# Sequence changes in a minibinder against a type 11 methyltransferase

The target was a type 11 methyltransferase from Gammaproteobacteria.

Target sequence: MTDGEGITYRCEDLQNLTLAANSCELVYSSLALHYLPDIAPLLATVYRALTPGGVLVFSAEHPIYTAPLQQGWRLDENGQKSWPVSHYQQEGERISNWFADGVKKQHRKLGSWINALVAAGLVIEHVDEWGPTAEQIAANPALDEEKERPMIFLLRARKPA

Starting binder sequence: MEEFLSESGIVVIAVGDEASDSTIFVIKDKKGNLVGGIVIFKKKDEEKIKKAFEEAEEEVDEIFDELGVDEEEREIIKRFLFPPYYINPAWFR

Folding the sequences together gives this model.
């Protein structure tokens, strides 16, 4: 554990995260929720921690991306990529090799994501199934394949006033 | 840095400045790989949100240094870690 100039480090299991009620106006979660076998407890914690009118913004791996048991592009005879969406209806554990090899994550259908937010009492305001702009691809050509399917989605949801 | 057992297989390392309006959580798996992050803001303030993301990006860079992630790969990973920051700050309104 390293303490720097006013910084405190604590290690907690995300599944068991606690936050004080009515303590924050914004929670941003990046690429975290798809690792949890059950997101309902975390969403309830976030709902309770948000002040009325507060906002949850998160990104997660998209159901189109997480669906296949074996992740990978399929190449046709001309080298054109397509993303197989297989086993979509079978929710549960998947293995990811993007950040690191062998990371366990969870596949959830679109409806399961939406219904979990609704059940937590959060009002969905916007969803973006992210894809790169032409400018972003020009700046980083490795992003070109991301035009074919969304790897992630972004969602903004609000605790009612 | 300490590693702890986690039932979810995800370890959250909380990074907080008691003087600031934000708390940053860096999320690692049991092997120490960076897998995501959460930032909690007491107040929605554009300047503070910008500062918090800049601090989170610095923390992520330190992890990339420890893991030996090259510069091109880090830029790709950061785009996926912080897309609302890079896309449109109105996401946080």
């Amino acid at each position: 554990m390293t303490d720097g100039e006013g910084i405190t480090y604590r290690c907690e299991d995300l599944q068991n995260l606690t936050l004080a009620a009515n303590s924050c106006e914004l929670v941003y979660s990046s690429l975290a929720l798809h690792y949890l076998p059950d997101i309902a407890p975390l969403l309830a914690t976030v709902y309770r921690a948000l002040t009325p009118g507060g906002v949850l913004v998160f990104s997660a791996e998209h159901p189109i991306y997480t669906a296949p048991l074996q992740q990978g592009w399929r190449l046709d005879e001309n080298g054109q990529k397509s993303w197989p969406v297989s086993h979509y209806q079978q929710e549960g554990e998947r293995i990811s090799n993007w950040f690191a090899d062998g990371v366990k994550k969870q596949h959830r259908k679109l409806g399961s994501w939406i219904n979990a937010l609704v059940a937590a009492g959060l009002v969905i305001e916007h969803v973006d199934e992210w894809g790169p702009t032409a400018e972003q691809i020009a700046a980083n050509p490795a992003l070109d394949e991301e035009k074919e399917r969304p790897m992630i989605f972004l969602l903004r949801a609000r605790k009612p006033a | 840095m300490e590693e702890f057992l986690s039932e979810s297989g995800i370890v959250v390392i909380a990074v907080g400045d008691e003087a600031s309006d934000s708390t940053i959580f860096v999320i690692k798996d049991k092997k120490g790989n960076l897998v995501g992050g959460i930032v909690i803001f007491k107040k929605k303030d554009e300047e503070k949100i910008k500062k918090a993301f800049e601090e989170a990006e610095e923390e992520v860079d330190e992890i990339f240094d420890e893991l030996g992630v090259d510069e091109e790969e880090r830029e790709i990973i950061k785009r996926f870690l912080f897309p609302p920051y890079y896309i449109n700050p109105a996401w946080f309104r």

All structures and binding outcomes described here were predicted computationally, and none was measured.

## 1. Mutant at positions 25 and 49

Changing F to L at position 25 and I to N at position 49 was predicted to destabilize the complex severely. Binder F25 had rested against target L17, and binder I49 against target L26. The mutant could not be placed reliably, so its contacts were unknown, although polar asparagine plausibly suited a leucine neighbor poorly. The starting sequence remained the working design.

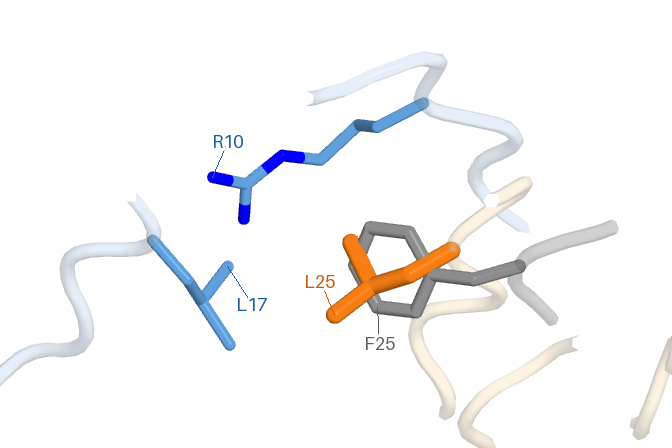
F to L at position 25, with the old side chain in gray, the new one in orange, and target R10 and L17 in blue. Dashes in these pictures mark polar contacts in a single prediction; the text counts only contacts that most of the models share.

## 2. Mutant at positions 25 and 31

With F to M at position 25 and K to R at position 31, the modelled interface was essentially unchanged. Methionine preserved the contact with target L17, suggesting that an aromatic ring was dispensable there. Either residue at position 31 only grazed target D101. Neither change was kept.

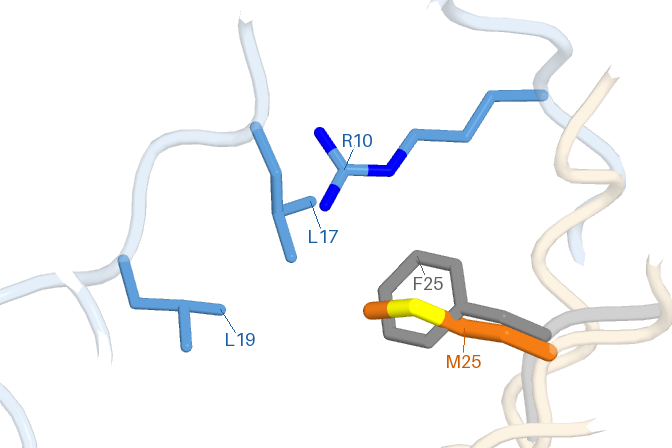
F to M at position 25, with target R10, L17 and L19.

## 3. Mutant at positions 15 and 36

This mutant combined V to I at position 15 with G to S at position 36, and the modelled interaction got weaker. Binder V15 had packed against target I7 and Y9, whereas the larger isoleucine only brushed that stretch. Binder S36 gained packing against target L31 and A32, but its strand neighbor V35 lost packing and a hydrogen bond to target Y35. Added bulk may have disturbed either strand, and both changes were dropped.

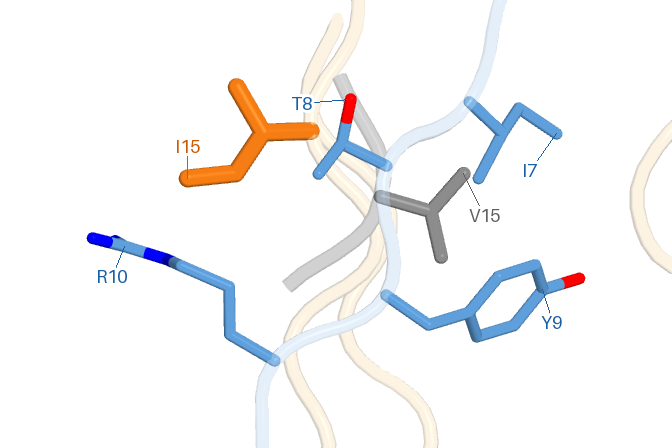
V to I at position 15, with target I7, T8, Y9 and R10.

## 4. Mutant at positions 11 and 39

Changing V to I at both positions 11 and 39 left the predicted stability about the same. Binder I11 made no lasting contact, while I39 kept the backbone hydrogen bond to target Y28 and added packing against it. Contacts lost with target E25 and W130 may have offset that gain. The working design stayed as it was.

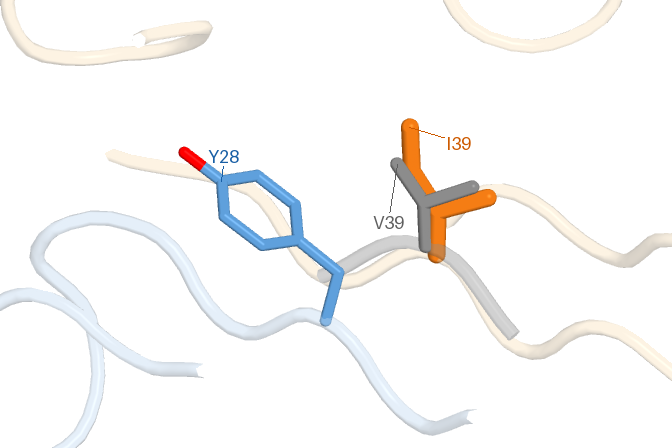
V to I at position 39, beside target Y28.

## 5. Mutant at positions 7, 16 and 91

The changes were E to K at position 7, G to F at position 16 and W to K at position 91. The modelled interface deteriorated, and none was kept. Binder position 7 was peripheral, and F16 retained the backbone hydrogen bond to target T8. Binder W91, however, had covered target H126, D128, L154, L155 and R156, while lysine scarcely reached H126. Losing the broad ring from this loop was the likeliest cause.

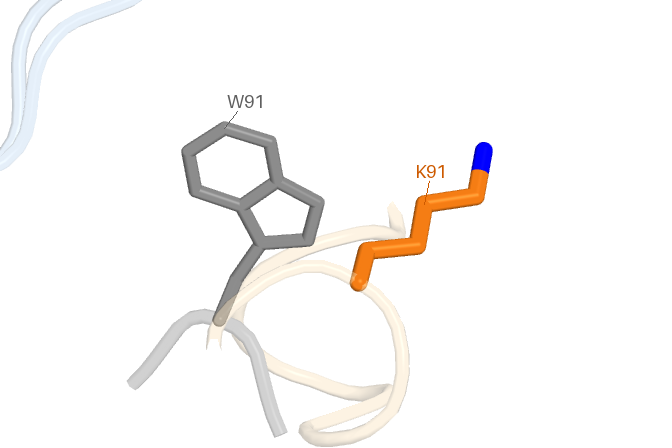
W to K at position 91, with the old binder superimposed on the new pose and no target residue near enough to draw.

## 6. Mutant at positions 41 and 92

Together, F to L at position 41 and F to W at position 92 were predicted to destabilize the complex greatly, and were discarded. Binder F41 had paired with the backbone of target E25 and L26, and binder F92 had nestled against target L26, Y28 and V57. Tryptophan may have been too large for that site, but no dependable arrangement emerged to distinguish the two changes.

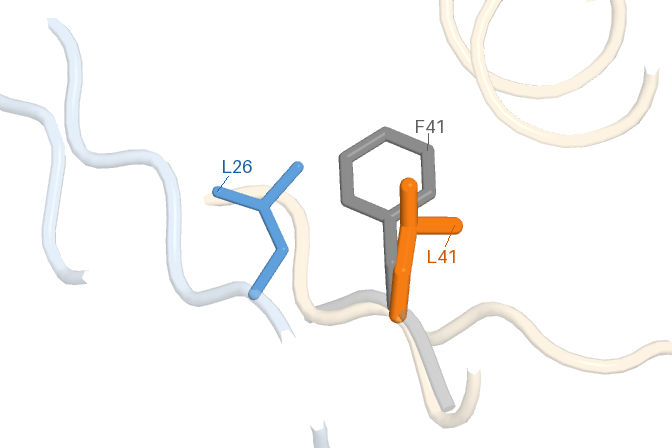
F to L at position 41, beside target L26.

## 7. Mutant at positions 2 and 41

After E to A at position 2 and F to I at position 41, the modelled interaction was about as strong as before. Binder position 2 had no persistent contact in either form. Isoleucine, which favors strands, preserved both the backbone pairing and the packing against target L26. The mutant was not adopted.

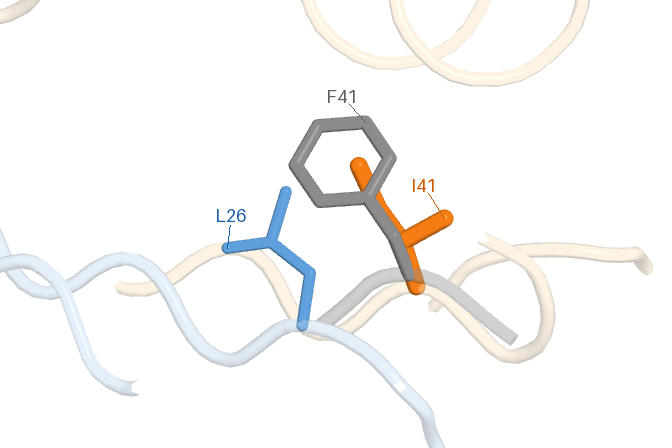
F to I at position 41, beside target L26.

## 8. Mutant at positions 6 and 79

With S to D at position 6 and R to F at position 79, the modelled interface improved. R79, in the binder's second helix, had only skimmed target Q136, whereas phenylalanine lay against target W130, G131, P132, Q136 and L143. Binder D6 made no stable contact, although nearby S8 gained a backbone hydrogen bond to target K104. Covering a largely nonpolar patch with a ring probably explained the gain, though neither change was tested alone. This mutant became the working design.

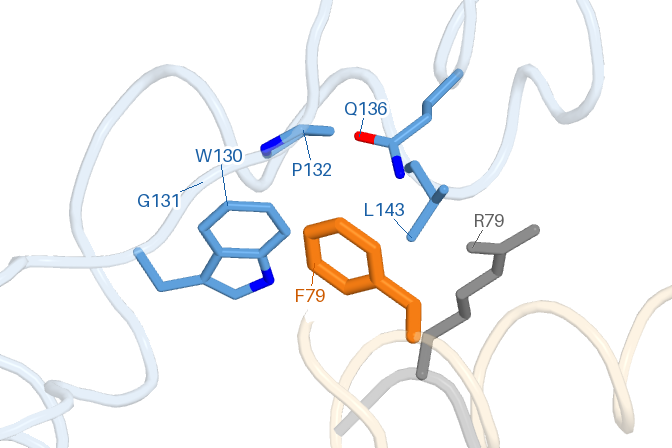
R to F at position 79, with target W130, G131, P132, Q136 and L143.

## 9. Mutant at positions 34 and 76

Changing L to H at position 34 and I to P at position 76 weakened the modelled interaction. Histidine lost only a glancing contact with target F99. Proline gave up most of isoleucine's packing against target A142 and L143, and binder F79 lost contact with target G131 and P132, consistent with proline distorting the helix. Both changes were rejected.

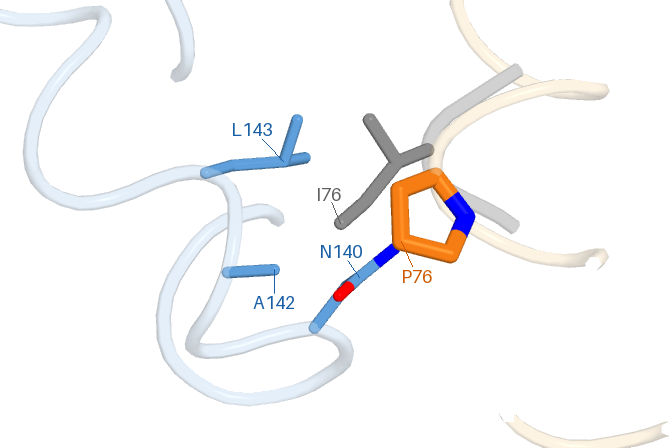
I to P at position 76, with target N140, A142 and L143.

## 10. Mutant at positions 38, 40 and 81

The combination of I to L at positions 38 and 40 with L to R at position 81 was predicted to destabilize the complex. In the binder's third strand, L38 lost contact with target L14 and A32, and L40 with target C24. Binder R81 kept the backbone hydrogen bond to target S30 and packed against target L31. The losses suggested that isoleucine's branching fitted this strand better, and the mutant was set aside.

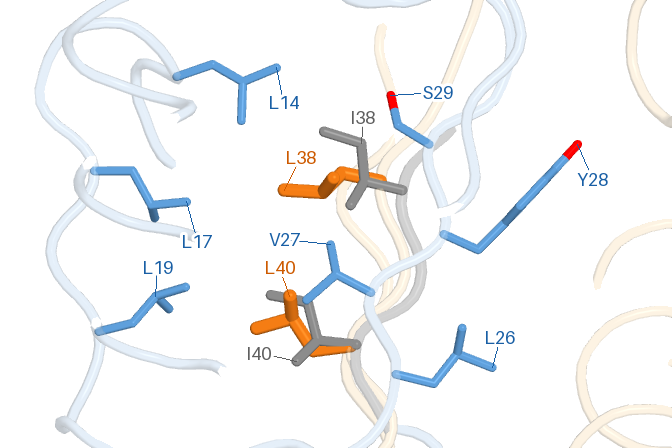
I to L at positions 38 and 40, with target L14, L17, L19 and L26 through S29.

## 11. Mutant at positions 27 and 79

Following I to T at position 27 and F to D at position 79, the modelled interface deteriorated sharply. Threonine hardly reached target A32, which isoleucine had packed against. Aspartate lost the whole patch around target W130 and L143, and the binder shifted. Arginine had also engaged this patch poorly, supporting a preference for nonpolar bulk over charge. Neither change was retained.

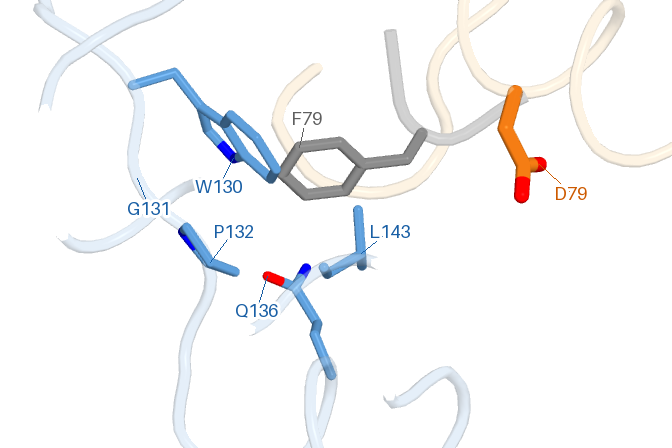
F to D at position 79, with target W130, G131, P132, Q136 and L143.

## 12. Mutant at positions 13 and 41

This mutant carried I to V at position 13 and F to I at position 41. The modelled interaction got stronger, and both entered the working design. The smaller side chains kept their respective partners, target Y9 and L26, so local contacts did not explain the gain. Elsewhere, hydrogen bonds formed to target T8 and Y35 while contacts with target A100 were lost, perhaps reflecting a subtle resettling. The change at position 41 had brought no evident benefit in mutant 7, on a different background.

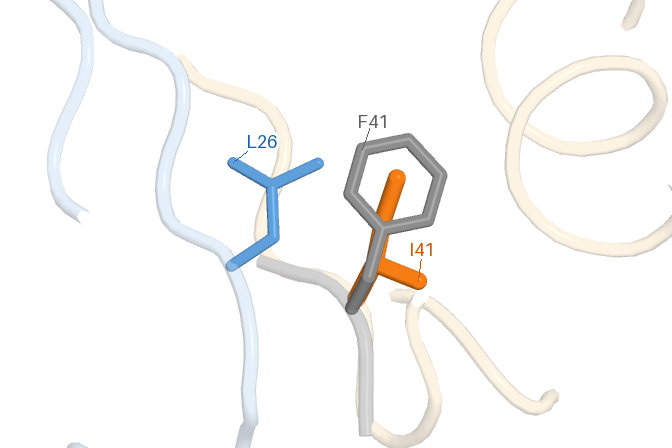
F to I at position 41, next to target L26.

## 13. Mutant at positions 15 and 53

Changing V to S at position 15 and F to I at position 53 made the modelled interaction weaker. The new residues still touched target Y9 and Y28, respectively, although binder G16 lost a hydrogen bond to target T8. Smaller side chains may have covered the tyrosines less well, but the contacts gave no clear answer. Both changes were dropped.

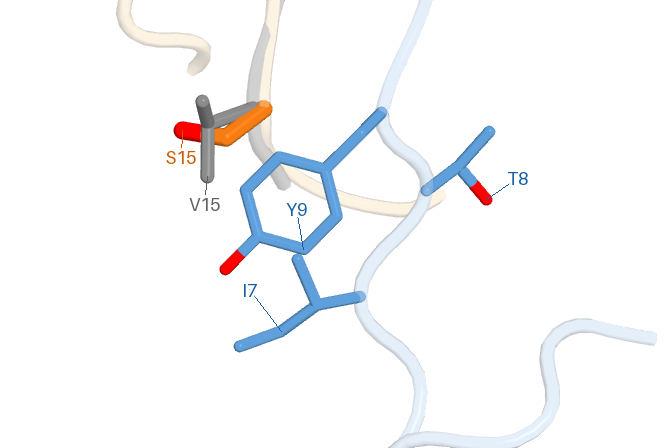
V to S at position 15, with target I7, T8 and Y9.

## 14. Mutant at positions 11 and 40

With V to I at position 11 and I to M at position 40, the modelled interface deteriorated markedly, and the mutant was discarded. Binder position 11 remained marginal, while M40 kept target L19 and V27 but lost target C24, as leucine had. Because mutant 4 had tolerated I11, flexible methionine in place of branched isoleucine was the more probable cause.

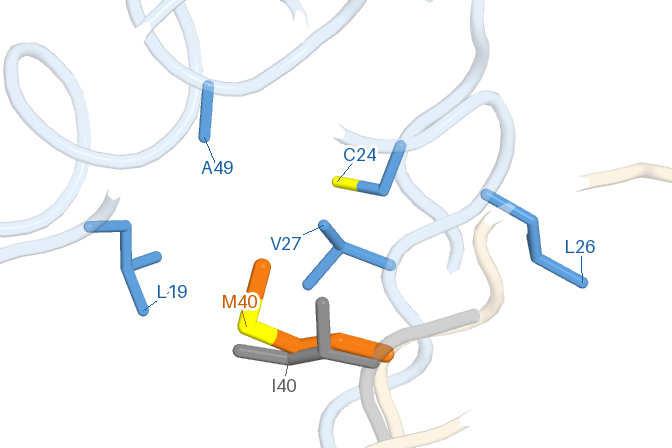
I to M at position 40, with target L19, C24, L26, V27 and A49.

## 15. Mutant at positions 37, 77 and 93

Jointly, G to A at position 37, I to T at position 77 and R to Q at position 93 were predicted to stabilize the complex. These positions kept their respective contacts with target S30, F99 and R158. Binder G16, F80 and Y86 gained hydrogen bonds to target R10, S30 and D128, while others were lost. Removing a positive charge near target R158 may have helped, but no single change could be credited. All were kept.

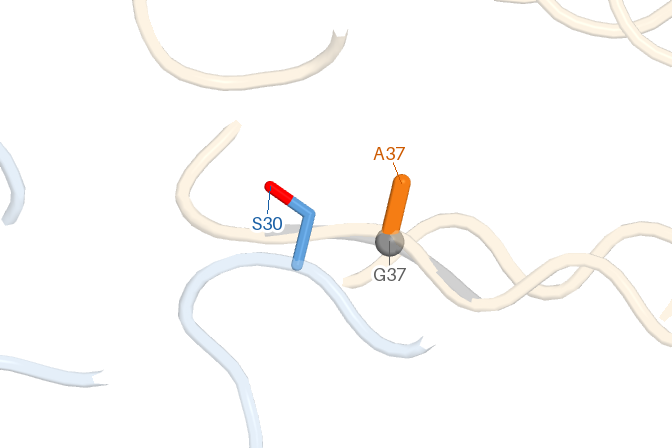
G to A at position 37, beside target S30.

## Final design and target preferences

Mutant 15 was the best overall, with a modelled interaction far stronger than at the start. It carried D6, V13, A37, I41, T77, F79 and Q93.

Final binder sequence: MEEFLDESGIVVVAVGDEASDSTIFVIKDKKGNLVGAIVIIKKKDEEKIKKAFEEAEEEVDEIFDELGVDEEEREITKFFLFPPYYINPAWFQ

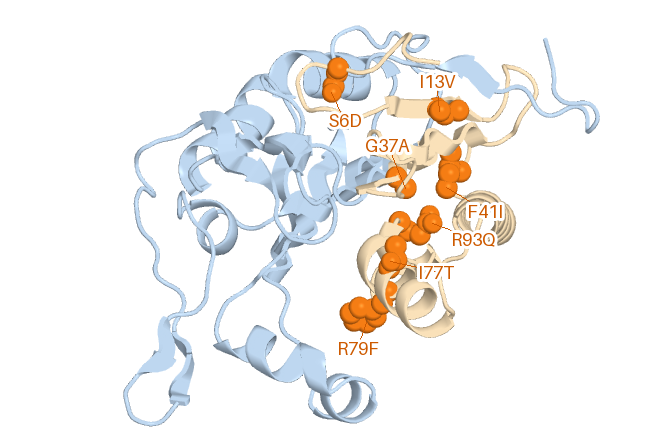
The final complex, with the target in pale blue, the binder in pale orange and side chains that differ from the start as orange spheres.

The predictions favored a binder whose residues 12–16 and 37–42 paired with the backbone of target residues 8–12 and 25–30. Along these strands they favored branched hydrophobic side chains: valine at 13 and 15, and isoleucine at 38, 41 and especially 40. They also favored aromatic binder residues, with F79 against target W130 and Q136, W91 against target H126 and R156, and F53 and F92 against target Y28.

The changes to avoid, all inferred from combined mutants, were charged residues at binder positions 79 and 91, polar residues at the packing positions 15, 27 and 49, proline in the second helix, and differently shaped hydrophobic residues at 38, 40 and 92.